Q: Which surface of the target does the binder cover? The target is holo-ACP synthase from Bacillaceae, the enzyme that attaches the phosphopantetheine arm to acyl carrier protein. The binder is a nanobody, and both chains are numbered sequentially from their first residue.
Target sequence: MNGIGIDLVDVERIKTLYERWGIRPLQMIFTQEELNLTKSKTQDFNWNSLAGRYALKEAIIKSLPNTQIFSLKDIEILRGHSKEPVINLKGKAADSFSHLQWRCSISHDKNLATAIAMNIGGSQ
Starting nanobody sequence: QVQLVESGGGLVRPGGSLRLSCAASGSMSIFFVMGWYRQAPGKQRELVARILDPENTDYADSVKGRFTISRDNAKNAVYLQMNSLKPEDTAVYYCNASLDFFGDRQYWGQGTQVTVSS

Predicted complex (target, then binder):
Amino acid sequence: MNGIGIDLVDVERIKTLYERWGIRPLQMIFTQEELNLTKSKTQDFNWNSLAGRYALKEAIIKSLPNTQIFSLKDIEILRGHSKEPVINLKGKAADSFSHLQWRCSISHDKNLATAIAMNIGGSQ
Amino acid sequence: QVQLVESGGGLVRPGGSLRLSCAASGSMSIFFVMGWYRQAPGKQRELVARILDPENTDYADSVKGRFTISRDNAKNAVYLQMNSLKPEDTAVYYCNASLDFFGDRQYWGQGTQVTVSS
Repeated sequence: MNGIGIDLVDVERIKTLYERWGIRPLQMIFTQEELNLTKSKTQDFNWNSLAGRYALKEAIIKSLPNTQIFSLKDIEILRGHSKEPVINLKGKAADSFSHLQWRCSISHDKNLATAIAMNIGGSQ
Repeated sequence: QVQLVESGGGLVRPGGSLRLSCAASGSMSIFFVMGWYRQAPGKQRELVARILDPENTDYADSVKGRFTISRDNAKNAVYLQMNSLKPEDTAVYYCNASLDFFGDRQYWGQGTQVTVSS
């Protein structure tokens, strides 16, 4: 185990960004694929799902050396067949950490989202 | 490591104008939000203006209509045009850039002095 991170996010914080600034903050935090995964057919966002993804992105960052600089959008959280979170690193995050293997979990209670991320290391 | 360097400060009479510039050592396109803060002697640092893009800006009430923030990712620069300056605008002005919207991963410049004096 090379690193561990945890984050706790108030779901309302994510919704408030959207209410204050519109779609632009979500587009800066999330990839289009992530946004698509969290929209209903009526185009409403699932704020719990977005907050969970945000918490996981922050947990992943906390698990890495603190000298690394890349955007949250470079940490893409997709959905696997069993609906589990799947981490897809992009850009500078991929350049530095594509070799790492991850264990992670997201949980919700009421208006809170939490996530834990563990990088198990990798081999080069 | 990201470095932010401010320029354009100085002494100006009330009613005058200054344009502050902030240059980054890396690509500014990775920053979520950029902005300007100021700190007068004996006071807390306060937000002056911040920008996501030209259509998404935020200003302190005390500077609305007088100050304009702009961002040029191609030039790796953020600017603050300050018009109708007042003595109350006297402060050290700091450039700020953030890799997230909540300020958990942010960078600060060294500051540039702005003095508005009669």

A: It covers mostly helical surface. One stretch runs from Arg13 to Ile29 and mixes greasy residues (Ile14, Leu17, Trp21, Pro25, Met28) with positive ones (Arg20, Arg24). Beside it lie Tyr54, the negative Glu58, Ile61 and Lys62, then a loop around Ile69. In the starting model, the nanobody's CDR3 sets Phe101 against Leu17 and Trp21, and Phe102 against Arg13, Ile14 and Tyr54. Its CDR2 pairs Asp53 with Arg24 and Asp58 with Arg20. Whether a change helps or hurts binding is a computed judgement, based on how a structure prediction model scores the interface; the structures are computed too, and nothing here is measured.

Q: Start in CDR3, with Phe101. Is binding predicted to be better after F101E, or not?

A: Not. It's predicted to be far worse. Phe101 rests against the target's Leu17 and Trp21, and the model can't place Glu101 with any confidence. The likely reason is that a charged side chain is a poor substitute for an aromatic one on a greasy patch. The starting design remains the running best.

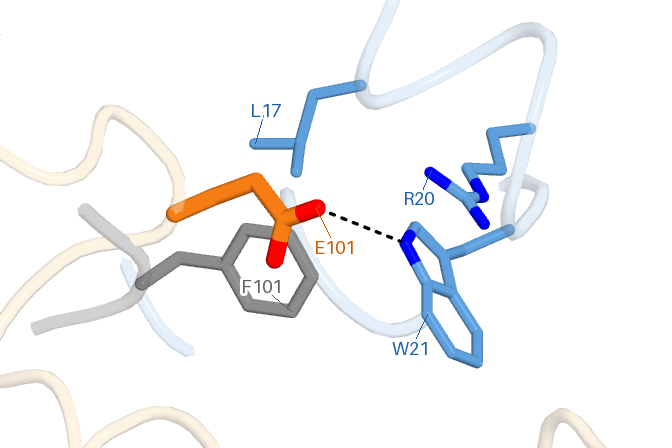
Close-up of F101E, with the old side chain in gray, the new one in orange and the target's Leu17, Arg20 and Trp21 in blue. The close-ups each come from a single predicted structure, whose polar contacts are dashed; only those that persist from model to model count as bonds in the text.

Q: Now a polar but uncharged residue there, plus a change at Arg50 in CDR2, which makes only slight contact with the target's Trp21. Is R50S+F101Q likely to be harmful to binding?

A: Yes, likely harmful by prediction, though not as severely as F101E. Neither Ser50 nor Gln101 gets a confident position. Gln101 has no charge but is still polar, so losing the greasy aromatic ring may be what hurts. With Arg50 changed too, that can't be pinned down. The running best stays as it was.

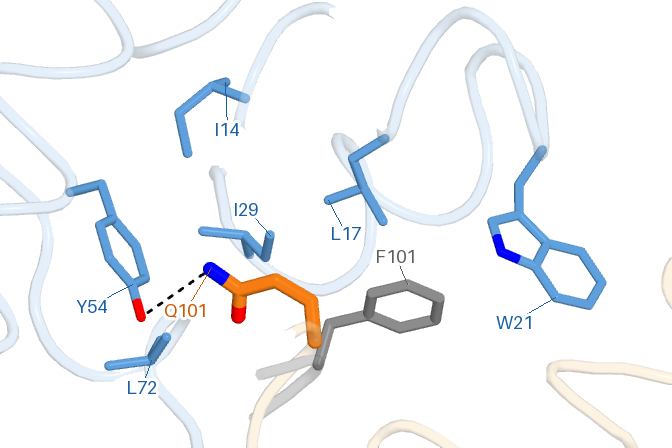
Close-up of F101Q, with the target's Ile14, Leu17, Trp21, Ile29, Tyr54 and Leu72.

Q: Phe32 in CDR1 lies against the target's Pro25, Met28 and Ile29, while Asp104 in CDR3 sits near Glu58, negative beside negative. Quick sanity check on F32P+D104E: predicted gain, loss, or wash?

A: Gain, and a large one by prediction. The contacts don't readily explain it. Pro32 touches only Met28, and Glu104 now has a different negative neighbor, the target's Asp7. Phe101 does pick up Met28. The two changes arrive together, so neither can claim the credit. Both carry forward, and this design becomes the running best.

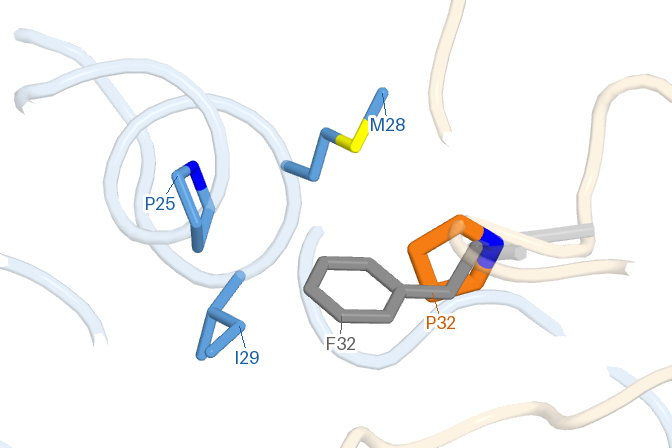
Close-up of F32P, with the target's Pro25, Met28 and Ile29.

Q: Next, Ile30 in CDR1, which touches the target's Ile69, and Asn56 in CDR2, which touches Trp21 and Arg24. Is binding predicted to be better after I30L+N56P, or not?

A: Not. It's predicted to be worse. Leu30 keeps Ile69 and adds Phe70, but Pro56 keeps only Trp21. Nearby, Asp53 loses its salt bridge with Arg24, and its backbone hydrogen-bonds to that arginine instead. Val2 and Tyr107 both come away from Ile69. Losing the charge pair is a plausible cost, though the design doesn't show which change brings it about. Neither is kept.

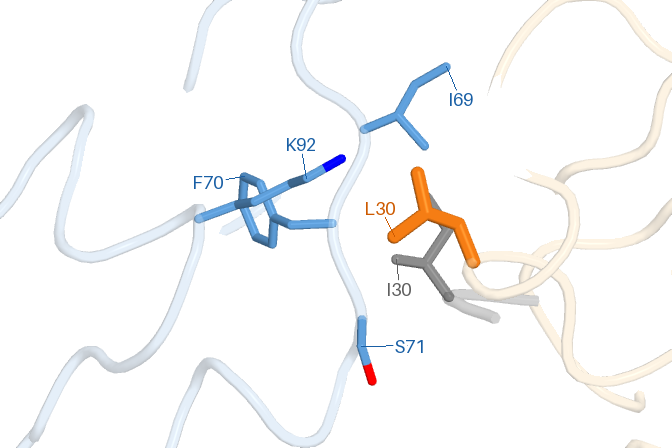
Close-up of I30L, with the target's Ile69, Phe70, Ser71 and Lys92.

Q: Leu52 in CDR2 sits on the target's Trp21, Pro25 and Met28, and Tyr107 in CDR3 on Ile69. Is L52F+Y107F likely to be harmful to binding?

A: Yes, likely harmful, according to the prediction. Yet Phe52 keeps all three neighbors and adds Arg24, and Phe107 keeps Ile69 and adds Thr67. Val33 and Phe101 also gain Trp21, while Asp58 loses its packing there and Phe101 loses Met28. The contacts don't explain the result, a reminder that touching more residues need not mean a better interface. The running best is unchanged.

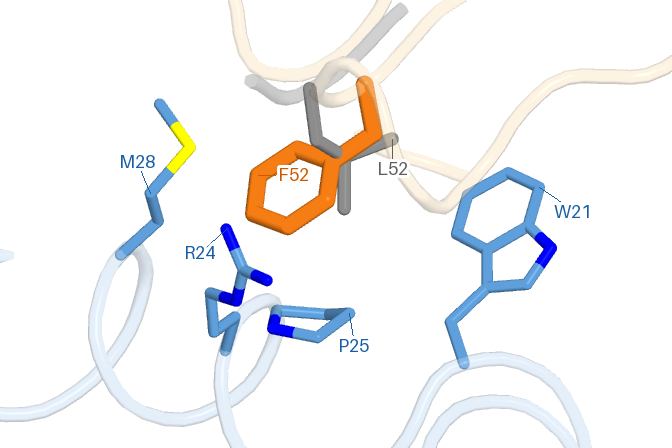
Close-up of L52F, with the target's Trp21, Arg24, Pro25 and Met28.

Q: Met34 is in CDR1 but has no steady contact with the target. Quick sanity check on M34V: predicted gain, loss, or wash?

A: Wash, by prediction. Val34 has no steady contact either. Swapping one greasy side chain for another away from the target plausibly leaves the interface much as it was. The change is not carried forward.

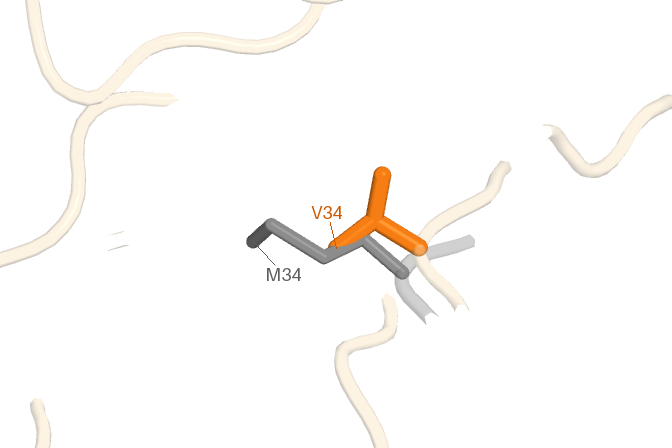
Close-up of M34V, where no target residue is close enough to be drawn.

Q: Back to Ile30 and its contact with the target's Ile69, this time with a small polar residue. Is binding predicted to be better after I30S, or not?

A: Not better; predicted to be about unchanged. Ser30 lets go of Ile69. Tyr107 also loses Ile69 and Pro32 loses Met28, while Arg50 gains Trp21. Since this is a single change, it suggests that the greasy contact at position 30 counts for little. The running best keeps Ile30.

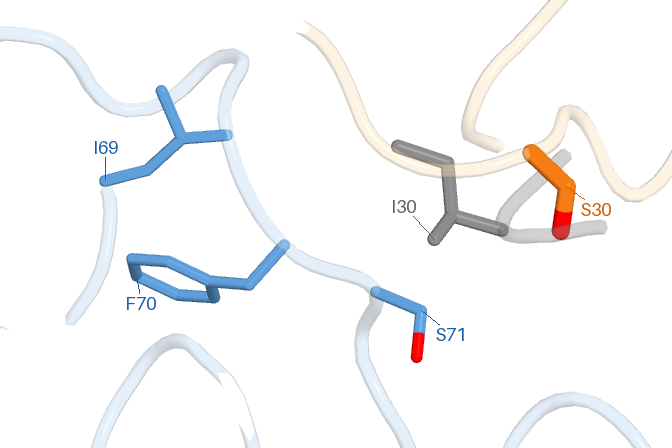
Close-up of I30S, with the target's Ile69, Phe70 and Ser71.

Q: Pro32 now touches the target's Met28, and Asn56 touches Trp21 and Arg24. Is P32A+N56F likely to be harmful to binding?

A: Yes, likely harmful by prediction. Ala32 only grazes Met28, Phe56 holds the same two neighbors as Asn56, and Tyr107 loses Ile69. It is tempting to blame the weakened contacts with Met28 and Ile69, but the I30S design lost both with no predicted cost. The contacts leave this result unexplained, and neither change is kept.

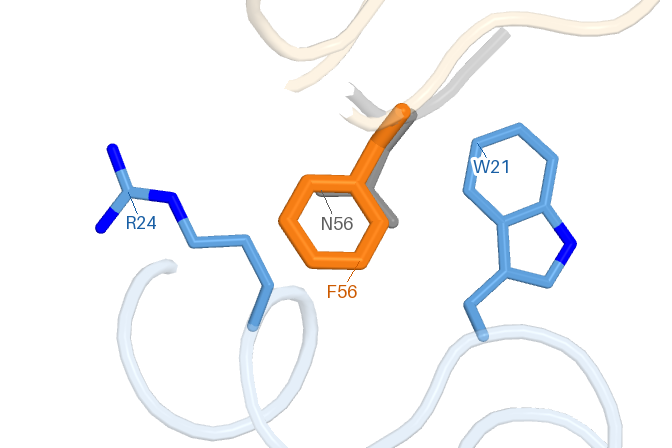
Close-up of N56F, with the target's Trp21 and Arg24.

Q: In the running best, Phe101 reaches the target's Leu17, Pro25, Met28 and Ile29. Quick sanity check on F101I+Y107H: predicted gain, loss, or wash?

A: Loss, and a large one by prediction. Ile101 keeps Leu17, Pro25 and Ile29 but gives up Met28, and His107 has no steady contact with the target. Asp100 gains a hydrogen bond to Tyr54, which evidently doesn't make up for the rest. Isoleucine is greasy but smaller than phenylalanine and not aromatic, so it may fill this site less well, though His107 may share the blame. The running best stands.

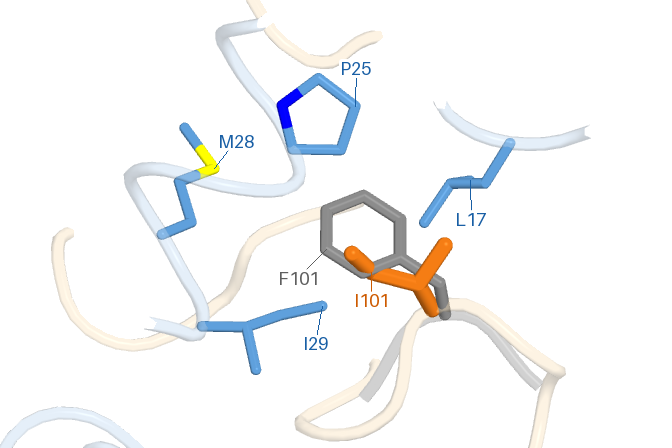
Close-up of F101I, with the target's Leu17, Pro25, Met28 and Ile29.

Q: What about a large aromatic at position 32, together with a longer acid at position 100 in CDR3, where Asp100 sits close to the target's Glu58? Is binding predicted to be better after P32Y+D100E, or not?

A: Not. It's predicted to be far worse. Neither Tyr32 nor Glu100 is placed confidently, so there are no new contacts to read. Glu100 keeps the negative charge near Glu58 on a longer side chain, which may fit less well, but the pair can't be separated. Pro32 and Asp100 stay.

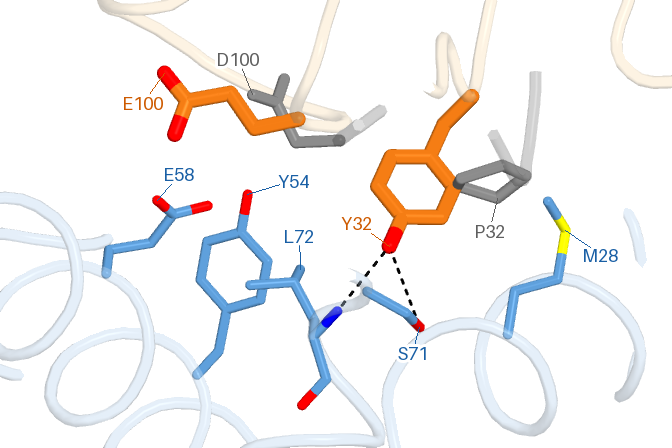
Close-up of P32Y and D100E, with the target's Met28, Tyr54, Glu58, Ser71 and Leu72.

Q: Ser98 lies at the start of CDR3 and has no steady contact with the target. Is S98D likely to be harmful to binding?

A: No, likely beneficial, by prediction. Asp98 makes no steady contact either, so any benefit appears to be indirect. Nearby, the backbone of Asp100 now hydrogen-bonds to the target's Tyr54, and Asp100 also rests against Glu58 and Leu72. How Asp98 brings this about isn't clear from the contacts. The change carries forward into a new running best.

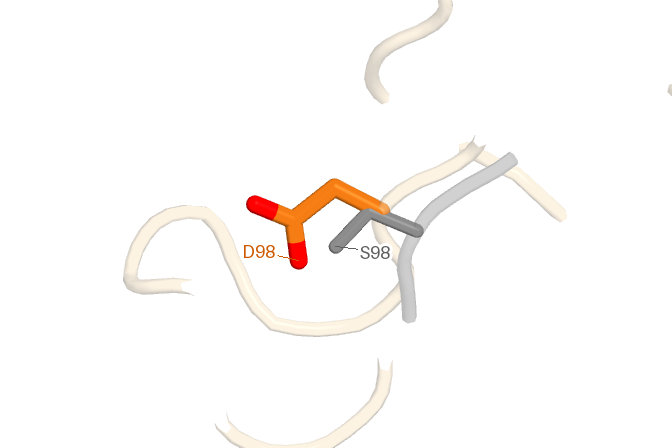
Close-up of S98D, where no target residue is close enough to be drawn.

Q: That puts Asp100 in close contact with the target, while Leu52 touches Trp21 and Pro25. Quick sanity check on L52V+D100P: predicted gain, loss, or wash?

A: Loss, by prediction. Val52 keeps both neighbors and adds Arg24, but Pro100 gives up Tyr54, Glu58 and Leu72 and lies against Arg13 instead. The whole binder also sits differently on the target, so a residue-by-residue comparison explains little. Neither change is kept.

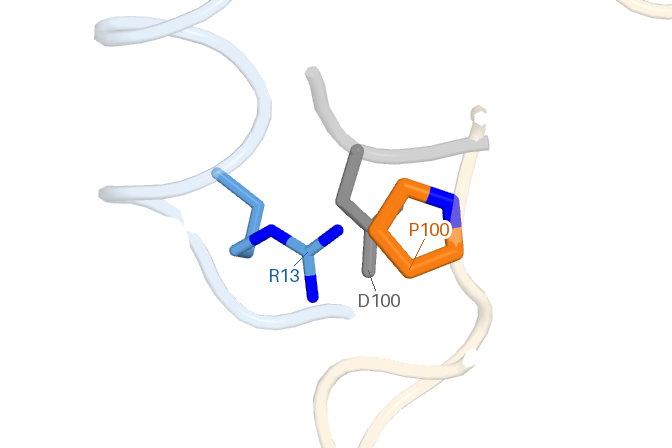
Close-up of D100P, with the old binder laid onto the new pose and the target's Arg13 drawn.

Q: Leu52 again, along with Leu99 in CDR3, which only brushes the target's Ile69 and Leu72. Is binding predicted to be better after L52H+L99V, or not?

A: Not. It's predicted to be far worse, and neither His52 nor Val99 has a confident position. Histidine is more polar than leucine, so it may suit Trp21 and Pro25 poorly. Val99 is a milder swap, but its share isn't isolated. The running best holds.

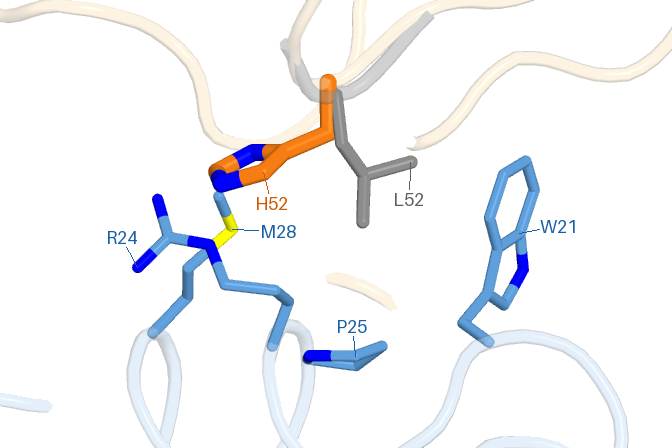
Close-up of L52H, with the variant laid onto the earlier design's pose and the target's Trp21, Arg24, Pro25 and Met28 drawn.

Q: Asn56 touches the target's Trp21, and Asp100 still carries its negative charge beside Glu58. Is N56Q+D100T likely to be harmful to binding?

A: Yes, likely very harmful, by prediction. Gln56 keeps Trp21, but Thr100 loses the backbone hydrogen bond to Tyr54 and only skims Tyr54, Glu58 and Leu72. Phe101 also drops Met28, and Glu104 loses its salt bridge with Lys62 and its packing on Glu58. Losing those polar links is a plausible cause. Taking the charge away from Glu58 brings no visible benefit here. Both changes are dropped.

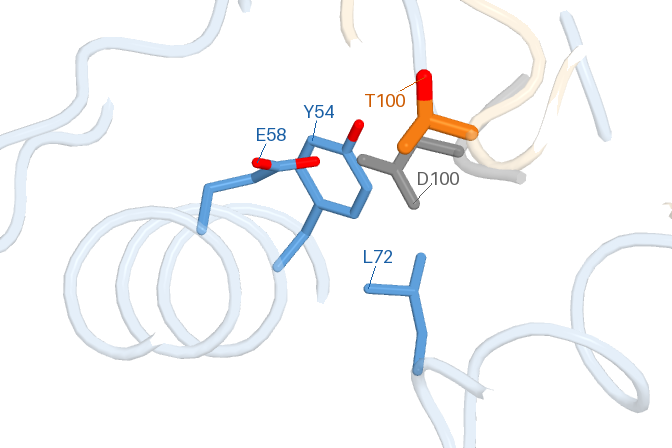
Close-up of D100T, with the target's Tyr54, Glu58 and Leu72.

Q: Now a close relative of leucine at position 52, plus a change at Pro54 in CDR2, which has no steady contact with the target. Quick sanity check on L52I+P54A: predicted gain, loss, or wash?

A: Wash, by prediction. Ile52 keeps Trp21 and Pro25 and adds Met28, while Ala54 touches nothing steadily. Leucine and isoleucine are alike in size and greasiness, which fits a flat result. The running best doesn't change.

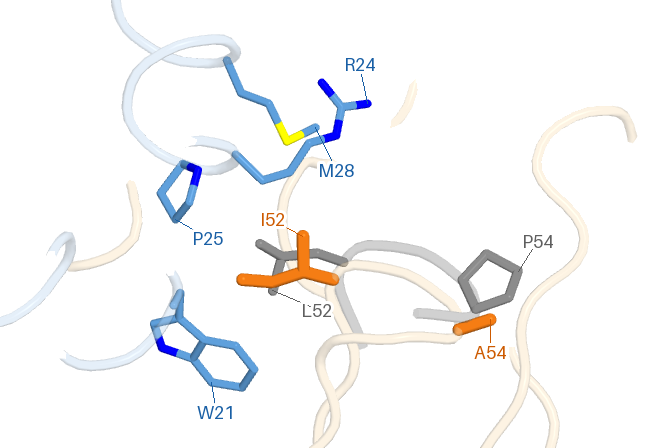
Close-up of L52I and P54A, with the target's Trp21, Arg24, Pro25 and Met28.

Q: Phe102 in CDR3 sits among the target's Arg13, Ile14, Leu17 and Tyr54. Is binding predicted to be better after N56I+F102E, or not?

A: Not. It's predicted to be far worse, with no confident position for Ile56 or Glu102. As with F101E, an acid probably can't replace an aromatic ring among greasy neighbors, even with Arg13 close by. Ile56 may contribute as well. Neither is kept.

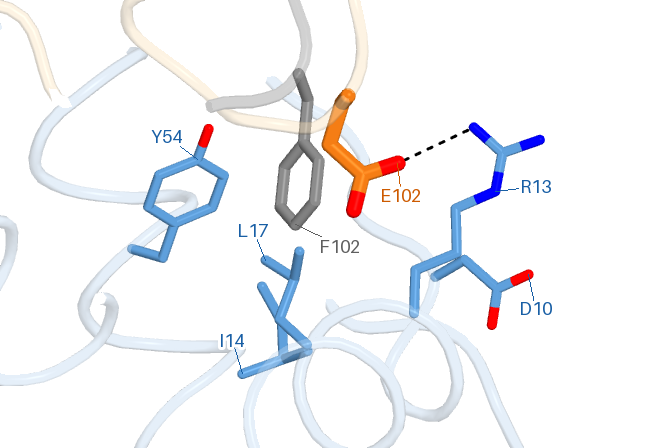
Close-up of F102E, with the target's Asp10, Arg13, Ile14, Leu17 and Tyr54.

Q: Two greasy changes in CDR1 next. Ile30 just grazes the target's Ile69, and Pro32 sits on Met28. Is I30V+P32L likely to be harmful to binding?

A: No, likely neutral, by prediction. Val30 touches Ile69, Phe70 and Ser71, and Leu32 touches Met28 and Ile29. Leu52 and Asn56 both reach Arg24, and Glu104 forms a salt bridge with Arg13. Against that, Asp100 loses Glu58 and Leu72, and Phe101 loses Met28. The gains and losses may simply offset each other. The running best keeps Ile30 and Pro32.

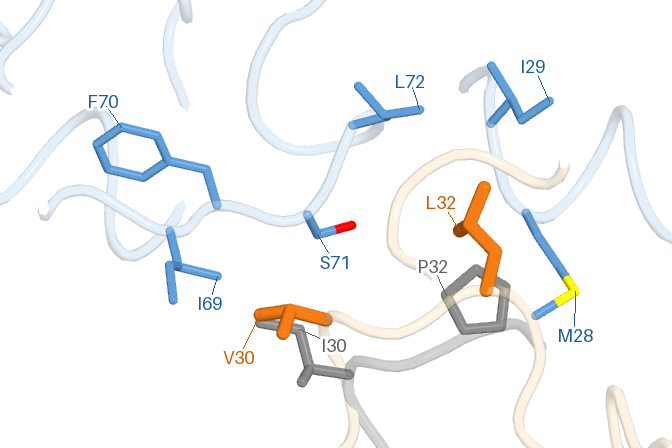
Close-up of I30V and P32L, with the target's Met28, Ile29, Ile69, Phe70, Ser71 and Leu72.

Q: Finally, two positions without steady target contact, changed together. Quick sanity check on M34V+P54A: predicted gain, loss, or wash?

A: Gain, by prediction. Val34 and Ala54 still touch nothing steadily, but elsewhere the side chain of Arg105 gains a hydrogen bond to the backbone of the target's Gln68. That bond may help, though the contacts don't show how these changes lead to it. M34V alone looked neutral in an earlier running best, and P54A looked neutral alongside L52I, so the credit can't be divided. Both carry forward.

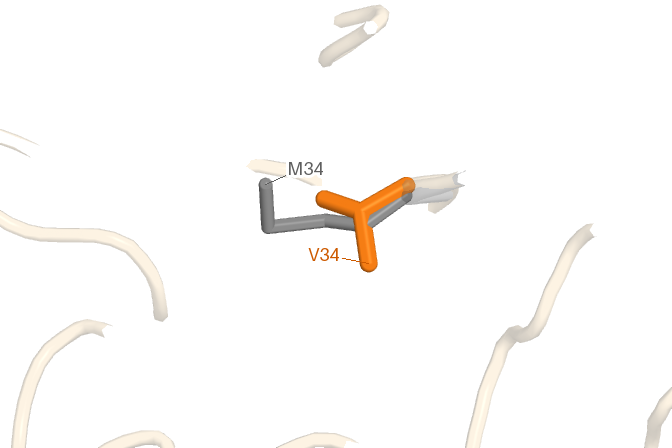
Close-up of M34V, where no target residue is close enough to be drawn.

Q: Which design is the overall best, then?

A: The last one, carrying F32P, D104E, S98D, M34V and P54A. It is predicted to be far better than the start, with a confidently modelled interface.
Final nanobody sequence: QVQLVESGGGLVRPGGSLRLSCAASGSMSIFPVVGWYRQAPGKQRELVARILDAENTDYADSVKGRFTISRDNAKNAVYLQMNSLKPEDTAVYYCNADLDFFGERQYWGQGTQVTVSS

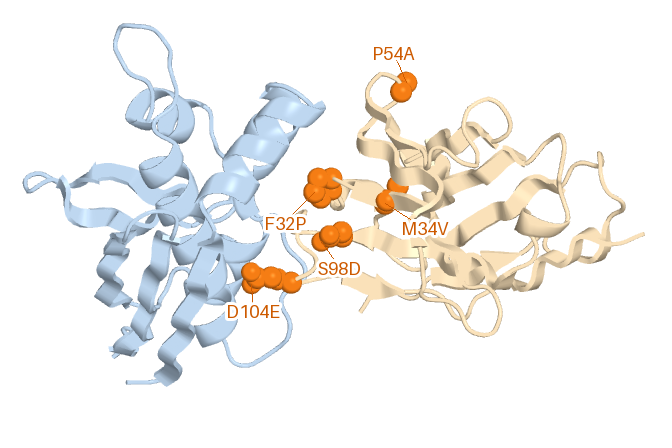
The whole final complex, with the target in pale blue, the binder in pale orange and the side chains that differ from the start as orange spheres.

Q: What does this target want from a binder?

A: The predictions favor aromatic grease at the center. Phe101 covers Leu17, Pro25, Met28 and Ile29, and Phe102 covers Arg13, Ile14, Leu17 and Tyr54. Glutamate looks costly at either position, though only F101E was tried alone; glutamine and isoleucine at 101 also fared badly, each alongside another change. Position 52 favors leucine against Trp21, Pro25 and Met28. Isoleucine looks tolerable there, while phenylalanine, valine and histidine all came in losing pairs.

Around that core, charge matters. Asp53 and Asp58 pair with Arg24 and Arg20, Glu104 pairs with Lys62, and Arg105 hydrogen-bonds to the backbone of Gln68 and Phe70. These roles are read from the model, since 53, 58 and 105 were never changed and D104E came with F32P. Asp100 is best left alone despite its negative neighbor Glu58: glutamate, proline and threonine all ranked worse there, each in a pair. Asn56 also looks worth keeping, with the same caveat.

Position 30 is more forgiving, as serine there was neutral on its own. At 32, proline is the choice carried forward and leucine looked neutral alongside I30V. Residues that don't touch the target can still matter, as S98D suggests. What the predictions advise against is putting acids into the greasy center, or judging a change by how many residues it touches.